Antibody Fv variants against a Pigmentiphaga DUF1488 protein

The target is a DUF1488 domain-containing protein from unclassified Pigmentiphaga.

Target sequence: MPHRLAAGTTPLATRDGVRFTLFHETRGPQVYEVDAQVLRTCFGAPDDRVDHLLTAYLAGQAEIHDVAAGVPGGPHGSVTRLGPEDFAGRQA

Starting Fv, with heavy and light chains each numbered sequentially: VH: QITLKESGPTLVKPTQTLTLTCTVSGFELSRFGVHWIRQPPGKALEWLGVIRFKGNKFYNAAFMSRLTITKDNSKNQVVLTMNNMDPVDTATYYCARAGASSFYFAYWGQGTLVTVSS VL: DIQMTQSPSSLSASVGDRVTITCKASQDIKDELAWYQQKPGKAPKLLIYDASNRYTGVPDRFSGSGYGTDFTFTISSLQPEDIATYFCQQAYTVPATFGQGTKLEIK

All structures and outcomes here come from computer prediction, and none from an assay.

Step 1 makes light Y92L in the starting design, the initial reference. This CDR-L3 tyrosine lies against target R40 and D48 and hydrogen bonds to both, reaching R40 through its own backbone. Bottom line on Y92L: much poorer predicted binding. The variant cannot be placed reliably on the target, perhaps because leucine lacks the broad ring that rests on R40.

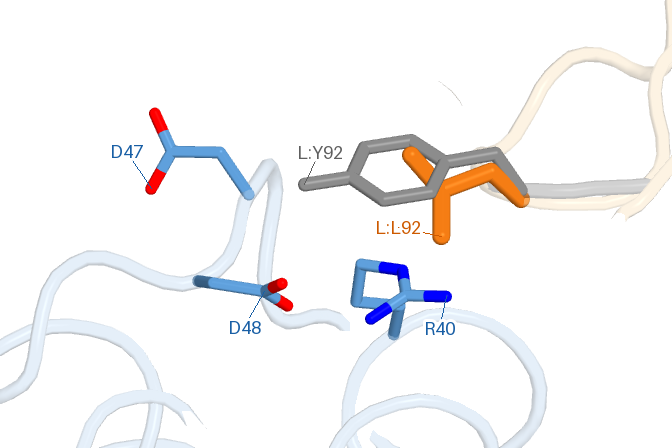
Light Y92L, with the old side chain gray, the new one orange and target R40, D47 and D48 blue. These views use one predicted model apiece and draw its polar contacts as dashes; the text follows the consensus of the predictions, so the two can differ.

Step 2 changes the same tyrosine with light Y92I. Provided Y92I is present, the binder's hold is expected to loosen sharply. Again no dependable complex emerges, suggesting that an aliphatic side chain cannot stand in for the ring.

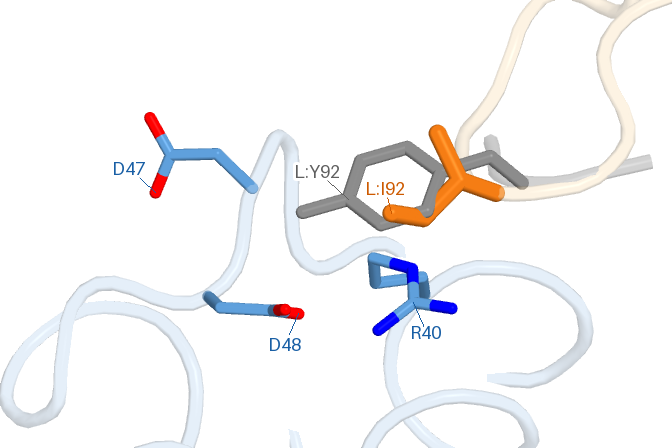
Light Y92I beside target R40, D47 and D48.

Step 3 is heavy F32N, at a CDR-H1 residue that rests on target A88 and G89. Here's the takeaway for F32N: predicted binding holds about steady, and the reference stays. Asparagine only grazes that loop, while heavy F53 gains contact with target F87 and light Y92 lets go of target D48. Either the ring contributes little or these shifts offset each other.

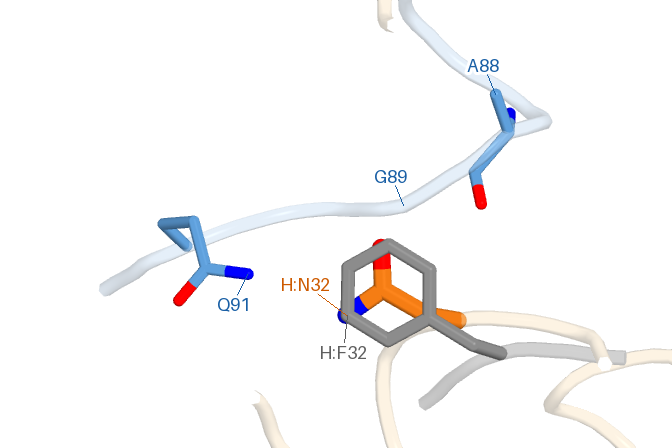
Heavy F32N beside target A88, G89 and Q91.

Step 4, heavy R52S, replaces a CDR-H2 arginine that lies against target C42 and forms a salt bridge with target E63. R52S is likely a major setback. No binding mode is predicted with confidence, plausibly because serine has neither the charge nor the reach to pair with E63.

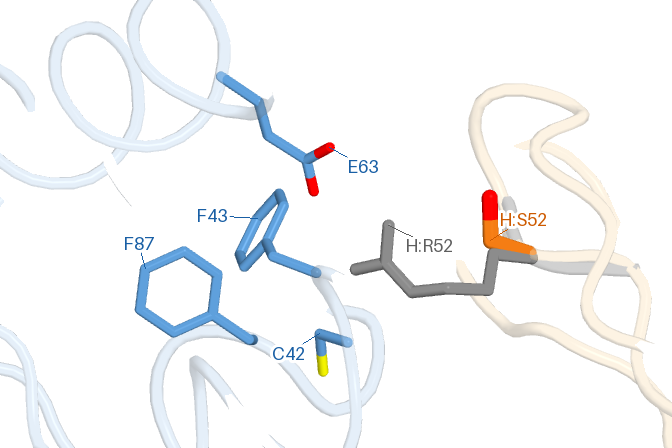
Heavy R52S beside target C42, F43, E63 and F87.

Step 5 swaps the same salt-bridging arginine for an amide, heavy R52N. What R52N does, basically, is greatly reduce predicted binding. The placement is again uncertain, so polarity alone seems not to be enough here.

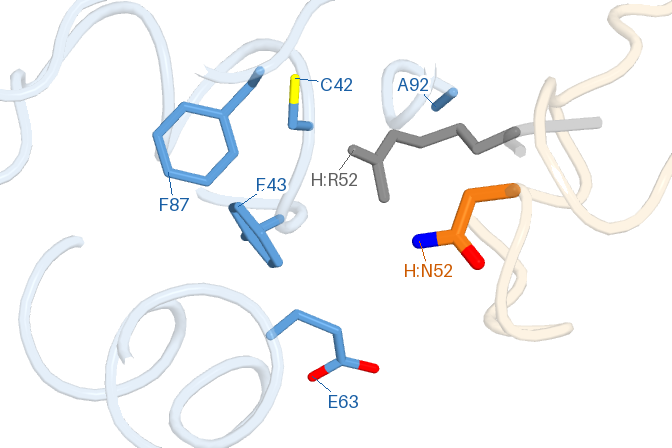
Heavy R52N beside target C42, F43, E63 and F87.

Step 6 is heavy F58R, where the CDR-H2 phenylalanine sits against target C42, F43 and G44. Bottom line on F58R: improved predicted binding, and the variant becomes the reference. Arginine still touches C42 and F43 and now hydrogen bonds to their backbone. They end a helix, where free carbonyl oxygens probably suit a positively charged donor.

Other contacts shift too. Heavy R31 gains a backbone bond with target R90, heavy F53 meets target F87, and heavy N56 replaces heavy K54 against target E63. Light E32 and Y92 lose their hydrogen bonds to target Q37 and D48, respectively. The following steps all carry F58R.

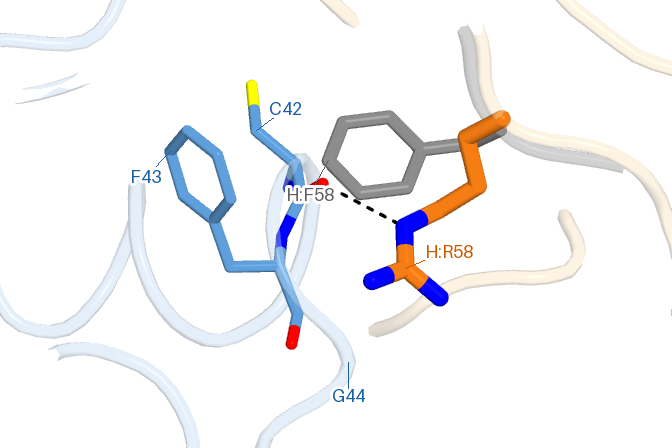
Heavy F58R beside target C42, F43 and G44.

Step 7, light E32V, changes the CDR-L1 glutamate that forms a salt bridge with target R40. With E32V present, the modelled hold loosens greatly. There is no trustworthy structure to inspect, but valine presumably leaves R40 without its countercharge.

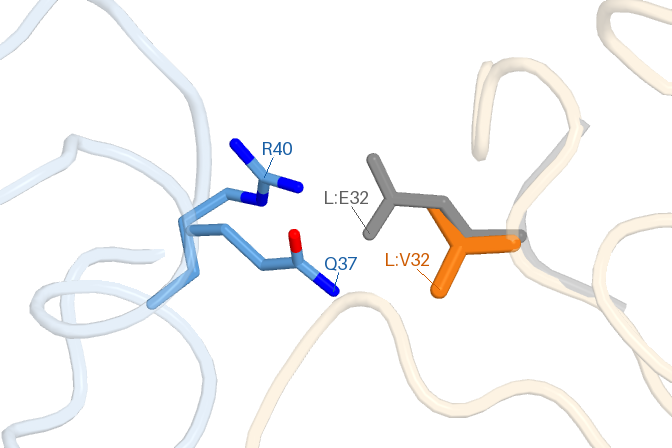
Light E32V beside target Q37 and R40.

Step 8 is light T93E. This CDR-L3 threonine leans on target R40 and hydrogen bonds to the target backbone at R40 and A45. The takeaway for T93E: predicted binding deteriorates severely. The binder finds no clear position, possibly because glutamate is longer and cannot donate a hydrogen bond as the hydroxyl does.

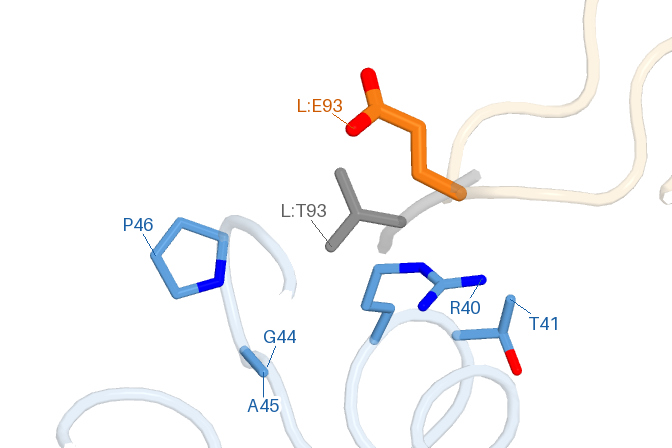
Light T93E beside target R40, T41, G44, A45 and P46.

Step 9 makes heavy S102W in CDR-H3, where the reference's serine only brushes target P84 and A88. S102W is likely a large setback. Tryptophan does press against target C42, P84 and A88, and new hydrogen bonds join heavy R58 to target T41 and light A91 to target Q37. However, heavy N56 leaves target E63, heavy R58 stops packing against target F43, and light T93 loses its bond to target R40. The bulky ring may unsettle the wider interface, though the contacts do not clearly explain so large a drop.

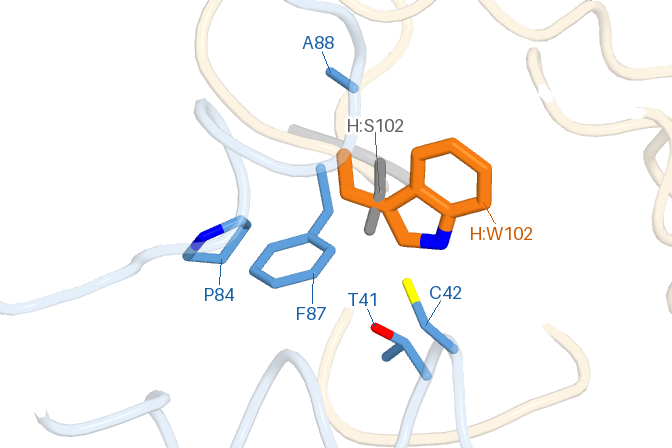
Heavy S102W beside target T41, C42, P84, F87 and A88.

Step 10 takes the same lightly touching serine to glycine, heavy S102G. What S102G does is reduce predicted binding. Glycine just skims target P84, and heavy R58 loses its bond to the backbone of target C42. Added loop flexibility may be responsible, and together with tryptophan the result suggests a site suited to a small side chain.

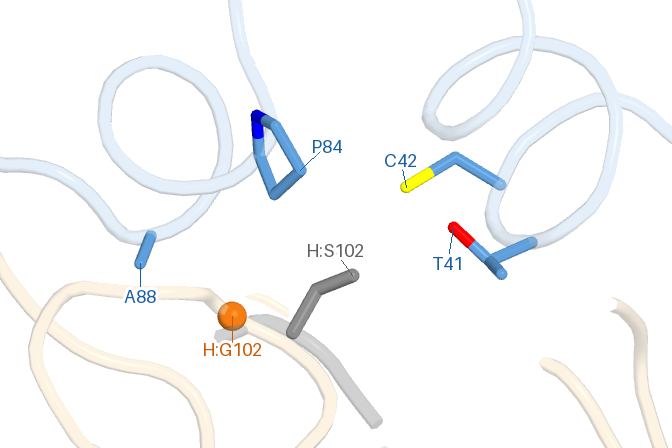
Heavy S102G beside target T41, C42, P84 and A88.

Step 11 is heavy R52W. In the current reference, the arginine pairs with target E63, lies against target C42 and also bonds to the C42 backbone. Bottom line on R52W: far poorer predicted binding. No reliable complex results, and bulk apparently cannot make up for the missing charge.

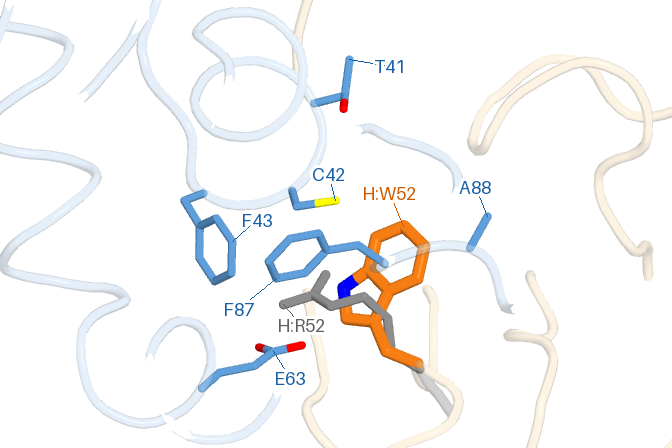
Heavy R52W beside target C42, F43, E63 and F87.

Step 12, light K30G, concerns a CDR-L1 lysine that forms a salt bridge with target D48 but also sits near the like charge of target R40. Provided K30G is present, the hold is predicted to loosen drastically. The docking becomes uncertain. Losing the salt bridge, or freeing the loop, probably outweighs any relief from repulsion.

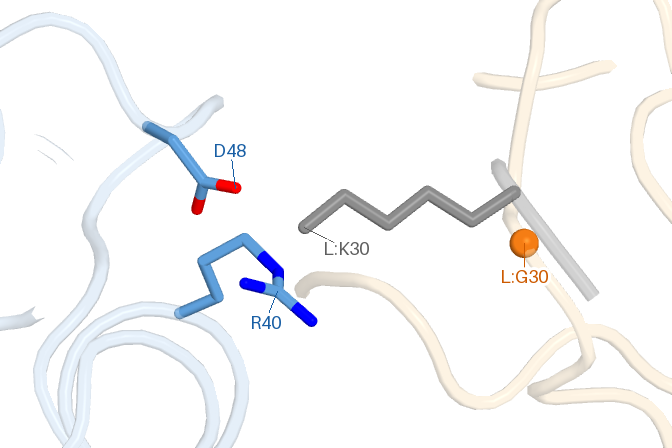
Light K30G beside target R40 and D48.

Step 13, heavy R52Y, returns to the arginine that engages target C42 and E63. Here's the takeaway for R52Y: computed binding deteriorates steeply. Like serine, asparagine and tryptophan, tyrosine yields no convincing placement. All are neutral, which points to the E63 salt bridge as the shared loss.

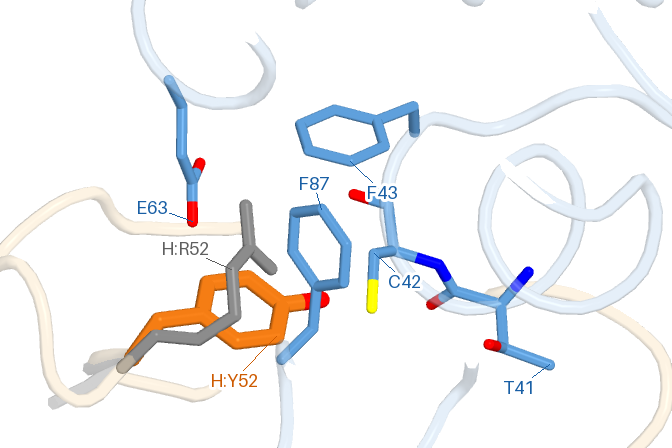
Heavy R52Y beside target T41, C42, F43, E63 and F87.

Step 14 is heavy R31Y, at a CDR-H1 arginine whose backbone hydrogen bonds to the backbone of target R90. R31Y is likely a serious setback. The bound arrangement is left in doubt. Tyrosine could in principle make the same backbone bond, so that contact does not explain the result.

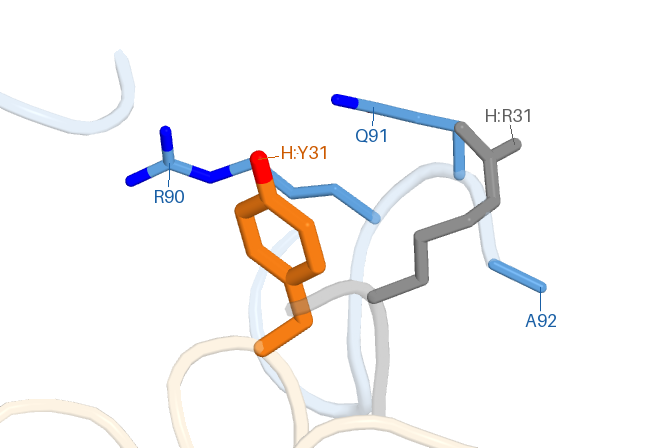
Heavy R31Y beside target R90, Q91 and A92.

Step 15 makes heavy R31F at the same backbone-bonded position. Basically, R31F cuts predicted binding heavily. It too gives no dependable structure. The arginine may matter through its charge or its effect on loop shape, but the cause is unresolved.

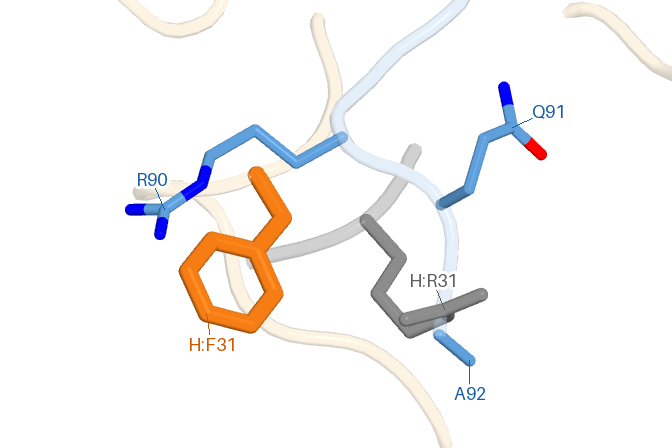
Heavy R31F beside target R90, Q91 and A92.

Step 16, light T93S, removes a methyl group from the threonine that touches target R40 and bonds to the target backbone at R40 and A45. Bottom line on T93S: poorer predicted binding. Serine makes only glancing contact with target R40, A45 and P46, and heavy R58 loses its bond to target C42. The methyl probably supplies packing and holds the hydroxyl in position.

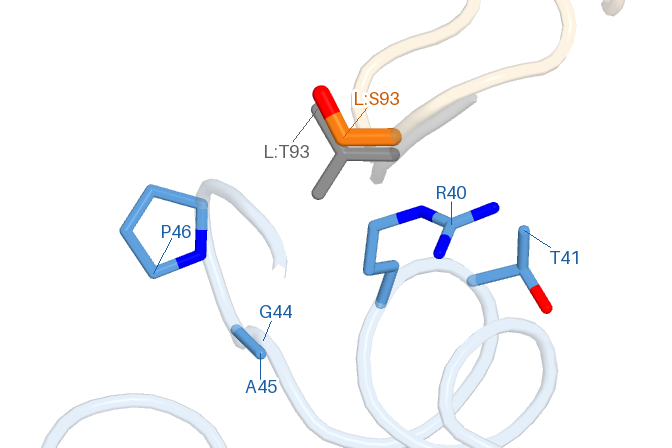
Light T93S beside target R40, T41, G44, A45 and P46.

Step 17 is heavy N56F, at a CDR-H2 asparagine that rests on target E63. With N56F present, the binder's hold is expected to tighten greatly, and this variant becomes the reference. Phenylalanine spreads across target A62, E63 and D66. Heavy R52 now also packs against E63, and heavy F103 gains contact with target Q37 and C42. The ring probably covers the nonpolar parts of this helix face and may steady the neighbouring salt bridge.

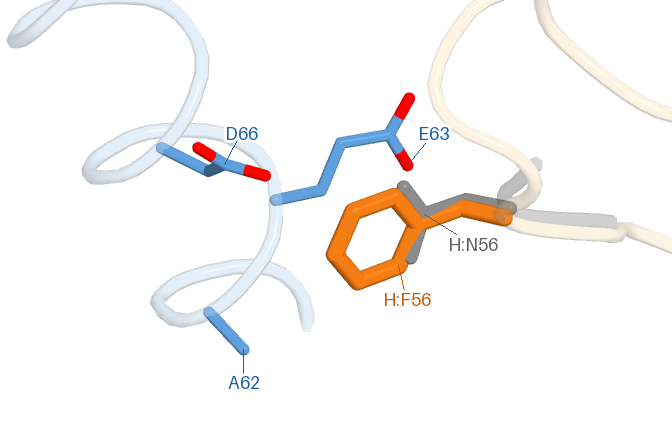
Heavy N56F beside target A62, E63 and D66.

The best design overall carries two mutations, heavy F58R and N56F. It has a confidently modelled interface and is predicted to bind far better than the start.

Final sequence: VH: QITLKESGPTLVKPTQTLTLTCTVSGFELSRFGVHWIRQPPGKALEWLGVIRFKGFKRYNAAFMSRLTITKDNSKNQVVLTMNNMDPVDTATYYCARAGASSFYFAYWGQGTLVTVSS VL: DIQMTQSPSSLSASVGDRVTITCKASQDIKDELAWYQQKPGKAPKLLIYDASNRYTGVPDRFSGSGYGTDFTFTISSLQPEDIATYFCQQAYTVPATFGQGTKLEIK

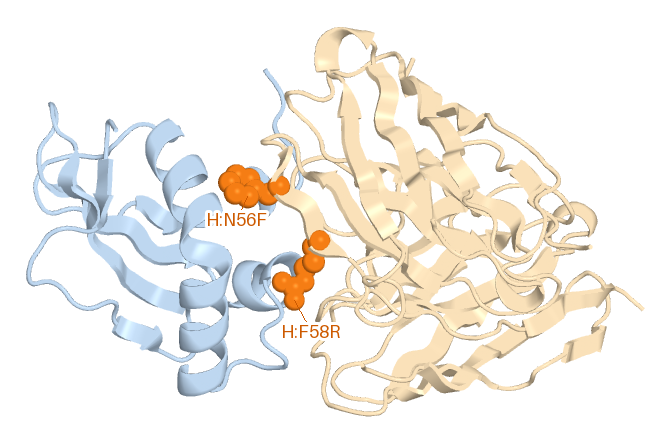
The whole final complex, with the target pale blue, the binder pale orange and the side chains from heavy F58R and N56F as orange spheres.

Against this target, the predictions favor an interface carried by heavy CDR-H2 and the light-chain residues around target R40. On the heavy chain they favor arginine at 52 to pair with target E63, arginine at 58 to bond to the helix end at target F43, and phenylalanine at 56 to cover target A62, E63 and D66. Heavy 102 does best as a small serine, and heavy 31 as arginine for reasons that remain unclear. Heavy F103 packs broadly and heavy K54 pairs with target D66, though no step tests either.

On the light chain, the predictions favor lysine at 30 for target D48 and glutamate at 32 for target R40, with tyrosine at 92 and threonine at 93 seated against that arginine. They argue against neutralizing heavy R52, light K30 or light E32, and against aliphatic residues at light 92, glutamate or serine at light 93, aromatics at heavy 31, and either great bulk or glycine at heavy 102.